# Reshaping a minibinder against peptide deformylase

The surface this binder covers on peptide deformylase combines an acidic patch, a partly hydrophobic helix face and loops with exposed backbone groups. All structures and binding effects described here are computed, and experiments would be needed to confirm them.

Target sequence: MIRPIMTNRTFLSLPSSAATAADAQTAQDLLDTLAAHAHECVGMAANMIGTAKRIIVFDDEGTPRVMFNPEIVSRSGAYEAEEGCLSLPGSRRATRHRTIKVRFEDRDFQPREQTFAGFTAQIIQHEIDHCNGILI

Starting binder, 64 residues: SEIKAEAKNLAYYAGRYYKFTGDEEAKEYYEKLKKYMESGEITEEAIKVLEKVRKFINEKLKMR

The binder's first helix lies against target D59, E61 and T120, its third helix meets target F119 and Q122, and its tail runs along target E40 to M44. Each mutant is made from, and compared with, the best design so far, called the reference.

## R16H + F20T

R16H + F20T is expected to leave the complex about as stable as before. In the first helix, R16 forms a salt bridge with target D59 and hydrogen bonds to the backbone of target A38 and C41. Histidine keeps only the A38 bond, while T20 retains target H39 but leaves A38. New tail contacts may compensate. The starting design remains the reference.

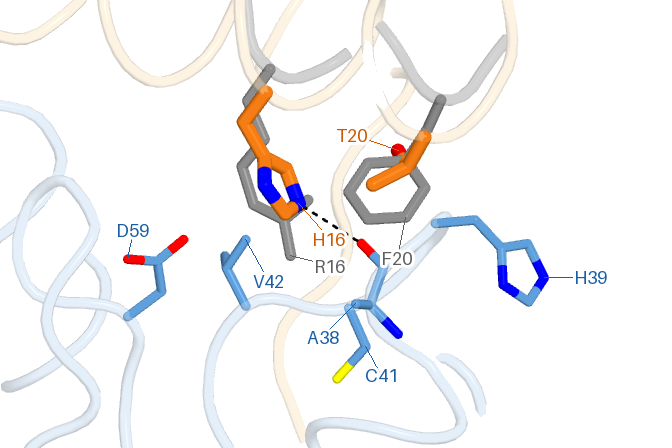
R16H + F20T near target A38, H39 and D59, with old side chains gray, new ones orange and target residues blue. Throughout, dashed lines are the polar contacts of just the one model drawn; the discussion ignores those that don't recur across predictions.

## Y12Q + M63E

The Y12Q + M63E mutant is predicted to bind far more loosely. In the reference, binder Y12 hydrogen bonds to target D59, and tail residue M63 rests against target E83, I123 and H126. The mutant cannot be placed reliably. Burying a carboxylate near E83 is plausibly costly, but either edit could be responsible.

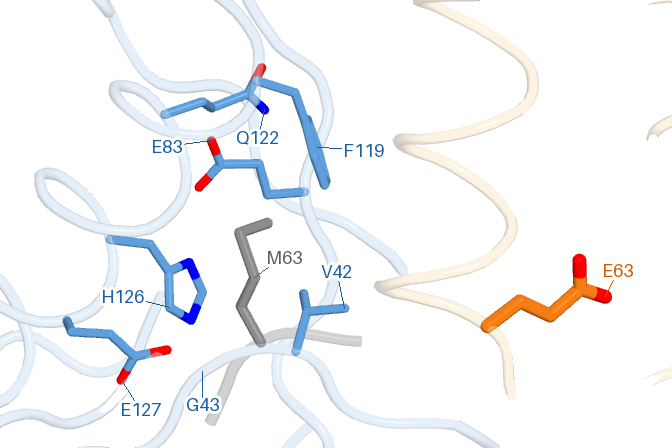
M63E, overlaid on the reference pose, near target E83, H126 and E127.

## N9M + F20L

With N9M + F20L, computed binding comes out weaker. N9, in the first helix, hydrogen bonds to target E61, T120 and the F119 backbone, whereas methionine offers only packing. L20 touches the same target residues as F20, so the lost polar bonds are the likelier cause.

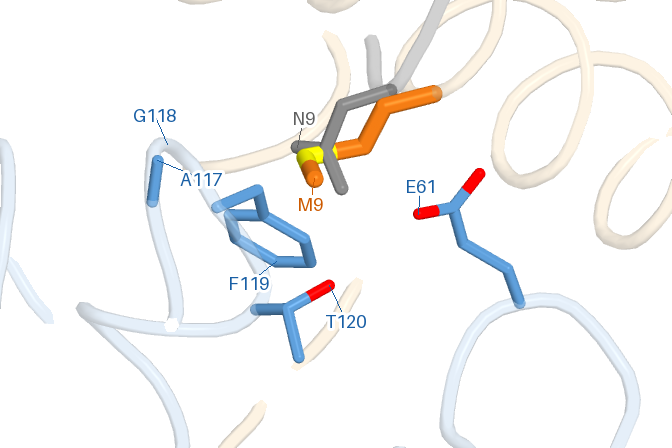
N9M beside target E61, F119 and T120.

## K60H + L61E

K60H + L61E is expected to weaken the complex greatly. Binder K60, ending the third helix, only grazes target E40, while binder L61 covers target V42. No dependable pose emerges for the mutant, so we can only suspect that a carboxylate suits this valine and its acidic neighbour poorly.

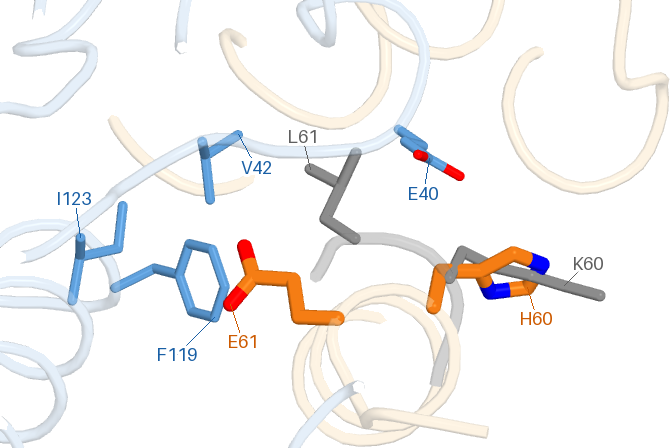
K60H + L61E, overlaid on the reference pose, near target E40 and V42.

## N9V + K60R

Carrying N9V + K60R, the binder is predicted to hold the target far more loosely. R60 stays as peripheral as the lysine it replaces. V9 touches target F119, but its branched, nonpolar side chain cannot reproduce asparagine's hydrogen bonds, which probably accounts for much of the loss.

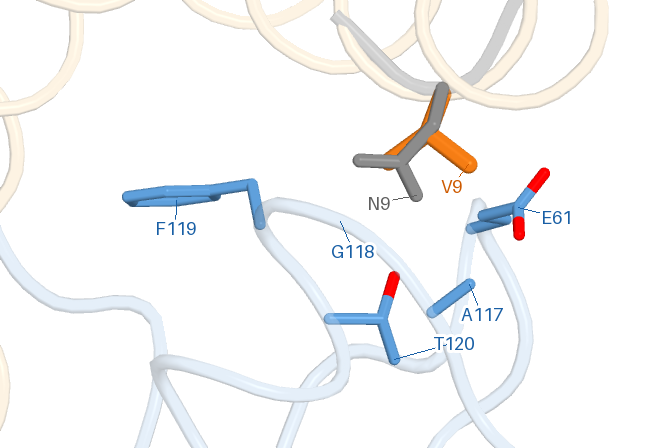
N9V beside target E61, F119 and T120.

## R16K

With R16K, modelled binding comes out weaker. Lysine preserves the salt bridge to target D59 but loses the backbone bonds to A38 and C41 and the contact with V42. Charge alone seems insufficient: arginine's broad guanidinium group can span partners that a compact amine cannot.

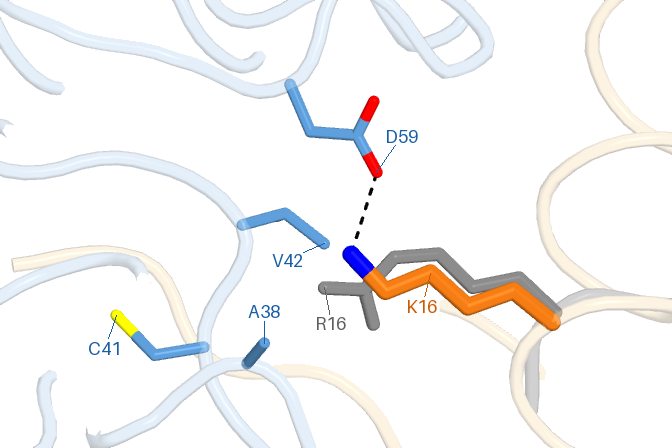
R16K among target A38, C41, V42 and D59.

## E6K

E6K is expected to leave binding essentially unchanged. E6, early in the first helix, pairs with target R98, whereas lysine finds no lasting partner. That salt bridge appears dispensable, as ion pairs competing with water often are. The edit is not kept.

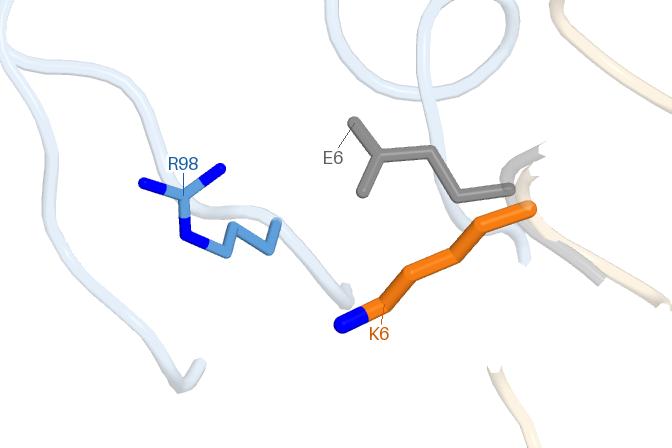
E6K near target R98.

## R54Q + K60D

The R54Q + K60D mutant is predicted to bind more loosely. In the third helix, Q54 removes a positive charge from beside target R98 and hydrogen bonds to target Q122, both seemingly helpful. D60 loses the glancing contact with target E40. Repulsion between these acids is possible, but the contacts do not explain the decline.

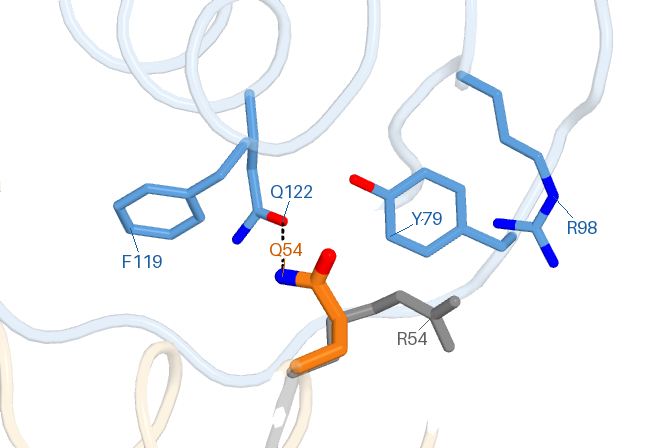
R54Q near target R98, F119 and Q122.

## N9K + R16H

With N9K + R16H, computed binding comes out far weaker. K9 lies against target E61 and T120 without hydrogen bonding, H16 gives up target D59, and binder Y13 loses target T120 and I123. Since H16 is tolerated alongside F20T, suspicion falls on position 9, although neither edit is isolated.

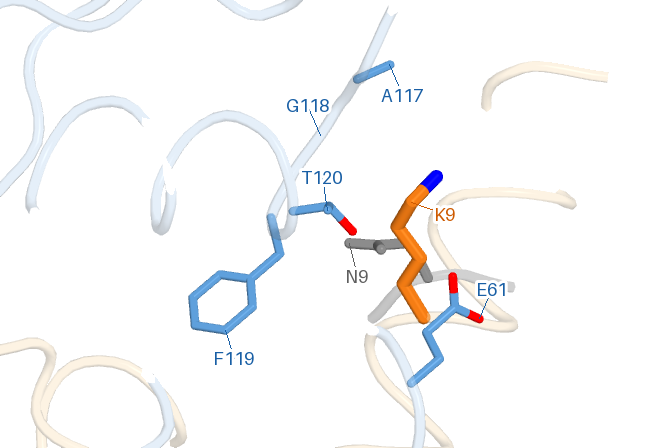
N9K beside target E61 and T120.

## Y13L

Y13L is expected to weaken the complex sharply. From the first helix, tyrosine lays its ring against target F119 and I123 and hydrogen bonds to T120 and the D59 backbone. Leucine retains only F119, and binder N9 also loses its bond to T120. The site apparently needs tyrosine's reach and polar tip.

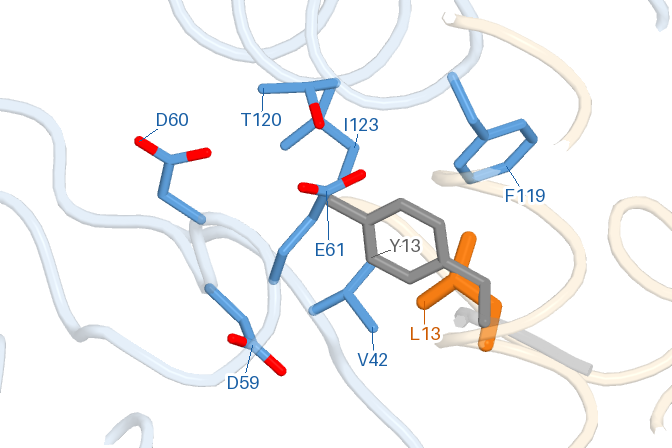
Y13L among target D59, F119, T120 and I123.

## R64N

Carrying R64N, the binder is predicted to hold the target more tightly. The terminal residue gives up a salt bridge with target E40 but still nestles against M44, M48 and L86. Asparagine adds hydrogen bonds to target S87 and the backbone of L86 and S87, and its own backbone pairs with target A45. A short, neutral amide probably fits this recess better than a long cation. This mutant becomes the reference.

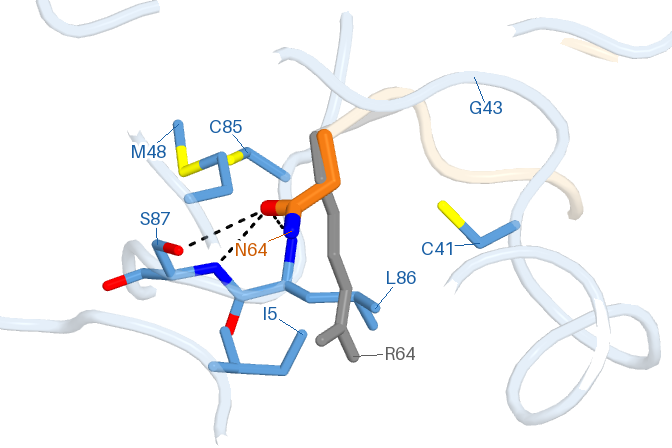
R64N among target G43, M48, L86 and S87.

## N9F

With N9F added to the R64N reference, modelled binding comes out far weaker. The ring contacts target E61, G118 and F119, but the asparagine's hydrogen bonds disappear. As with methionine and valine, nonpolar contact seems a poor exchange for well-placed polar groups.

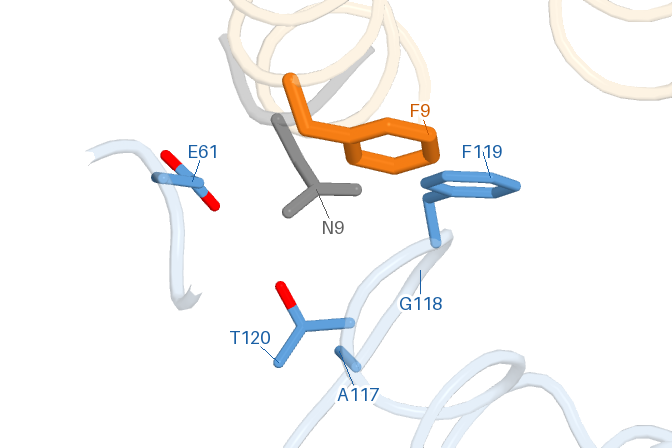
N9F beside target E61, G118 and F119.

## E51D + R54Y

E51D + R54Y is expected to strengthen the complex. Both edits lie in the third helix, where neither acid at position 51 steadily touches the target. Y54 removes the like-charge pairing with target R98, leans on F119 and Q122, and hydrogen bonds to Q122, while binder E6 lets go of R98. Tyrosine is the plausible contributor, though it is not tested alone. Both edits join R64N in the reference.

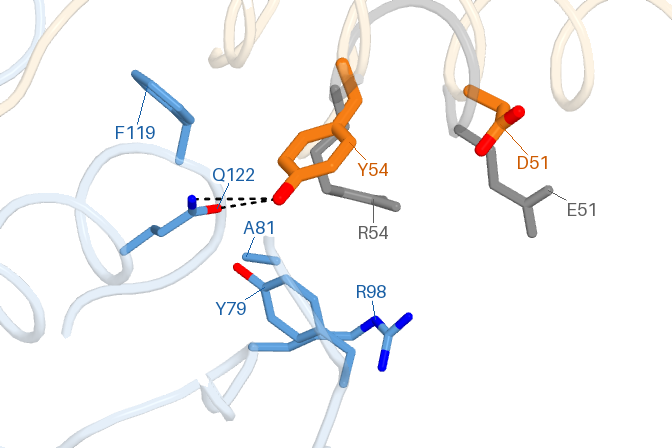
E51D + R54Y with target R98, F119 and Q122.

## R16K + L61F

The R16K + L61F mutant is predicted to bind more loosely. In the tail, F61 adds target H39 to leucine's contacts with E40 and V42. However, K16 again loses the backbone bonds to target A38 and C41, and binder Y54 leaves target Q122. The result resembles R16K alone, so the ring's own effect is uncertain.

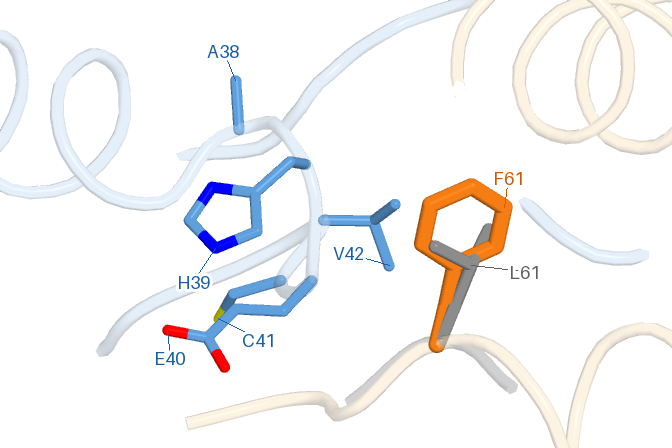
L61F against target H39, E40 and V42.

## N9S

With N9S, computed binding comes out weaker. Serine still hydrogen bonds to target E61, T120 and the F119 backbone, and even adds the T120 backbone. The contacts give no clear reason for the loss; perhaps the shorter side chain makes these bonds with poorer geometry.

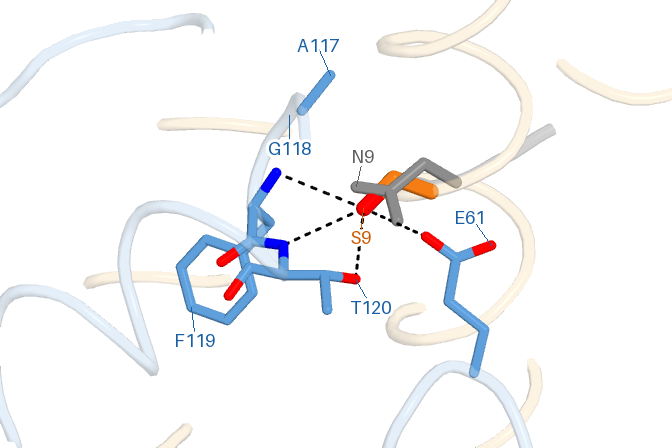
N9S beside target E61, F119 and T120.

## N9S + R16K

N9S + R16K is expected to weaken the complex. S9 now lacks the bond to target E61, K16 keeps only its salt bridge with target D59, and binder Y54 parts from target Q122. Each edit is unfavourable alone, and combining them brings no rescue.

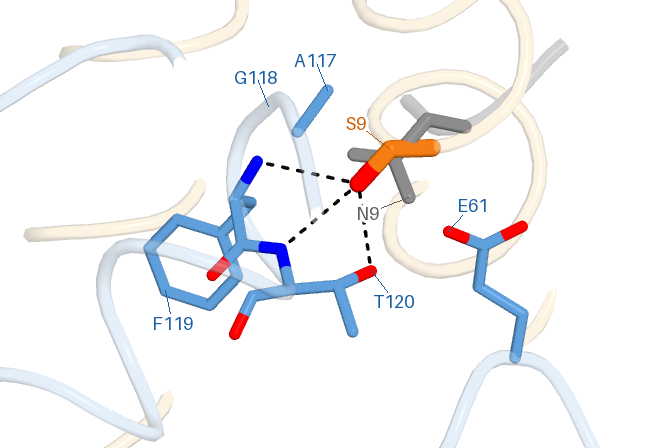
N9S in the double mutant, near target G118, F119 and T120.

## K8E

Carrying K8E, the binder is predicted to hold the target much as the reference does. K8, in the first helix, forms a salt bridge with target E61, which glutamate scarcely brushes. Tolerance of a charge reversal suggests that this pair contributes little. The reference keeps K8.

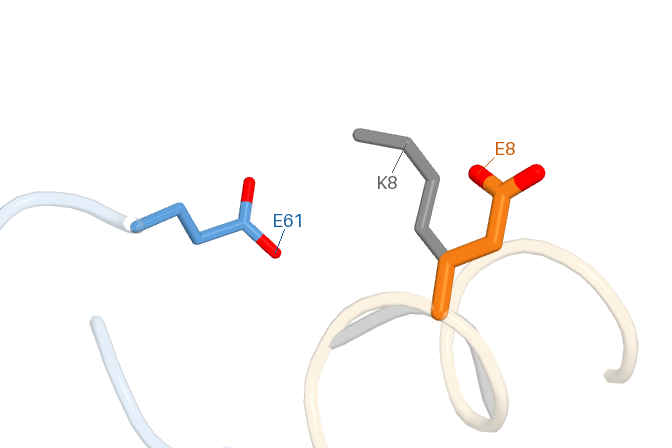
K8E near target E61.

## Y13F

With Y13F, modelled binding comes out weaker. The ring still meets target V42, F119 and I123, but removing the hydroxyl removes the bonds to T120 and the D59 backbone. Binder R16 and Y54 also lose contacts. Set beside the larger loss with leucine, this suggests that both ring and hydroxyl matter.

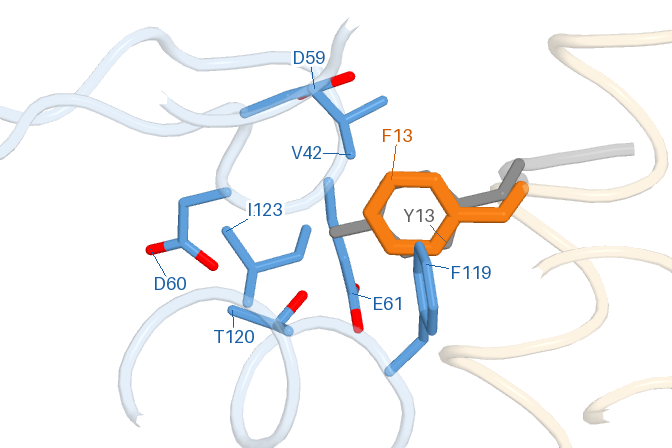
Y13F among target V42, D59, F119 and T120.

## R16A

R16A is expected to weaken the complex. Alanine is too short to reach target D59, A38 or C41. Both alanine and lysine lack the A38 backbone bond that histidine preserves, hinting that this bond may matter more than the salt bridge.

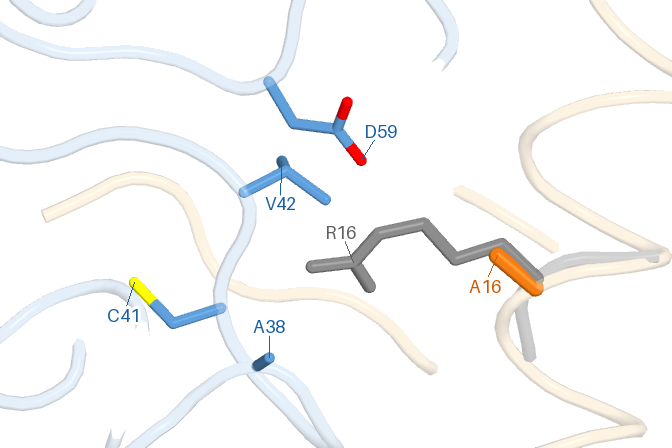
R16A near target A38, C41 and D59.

## The resulting design

The best design carries E51D + R54Y + R64N. It is predicted to bind far better than the start, with a confidently modelled interface.

Final sequence: SEIKAEAKNLAYYAGRYYKFTGDEEAKEYYEKLKKYMESGEITEEAIKVLDKVYKFINEKLKMN

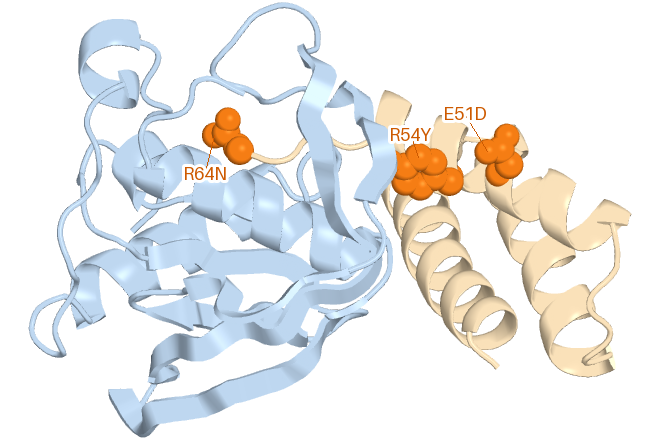
The final complex, with the target pale blue, the binder pale orange and the side chains changed by E51D + R54Y + R64N as orange spheres.

## What this target wants from a binder

In the binder's first helix, the predictions favor precise hydrogen bonding: asparagine at 9 for target E61 and T120, tyrosine at 13 for both packing and polar contact, and arginine at 16 to reach the target backbone around A38. In the third helix, they favor tyrosine at 54 against target F119 and Q122, at least alongside D51.

In the tail, they favor a compact amide at 64 beside target L86 and S87. Hydrophobic binder residues L61 and M63, along with Y12, are best retained, although that evidence comes from paired edits.

The changes to avoid are nonpolar, longer or shorter side chains at binder position 9, loss of the ring or hydroxyl at 13, lysine or alanine at 16, and probably acids at 60, 61 and 63. Salt bridges from binder positions 6 and 8 appear optional, so predicted binding here seems to depend more on shape and hydrogen bonds than on matching charges.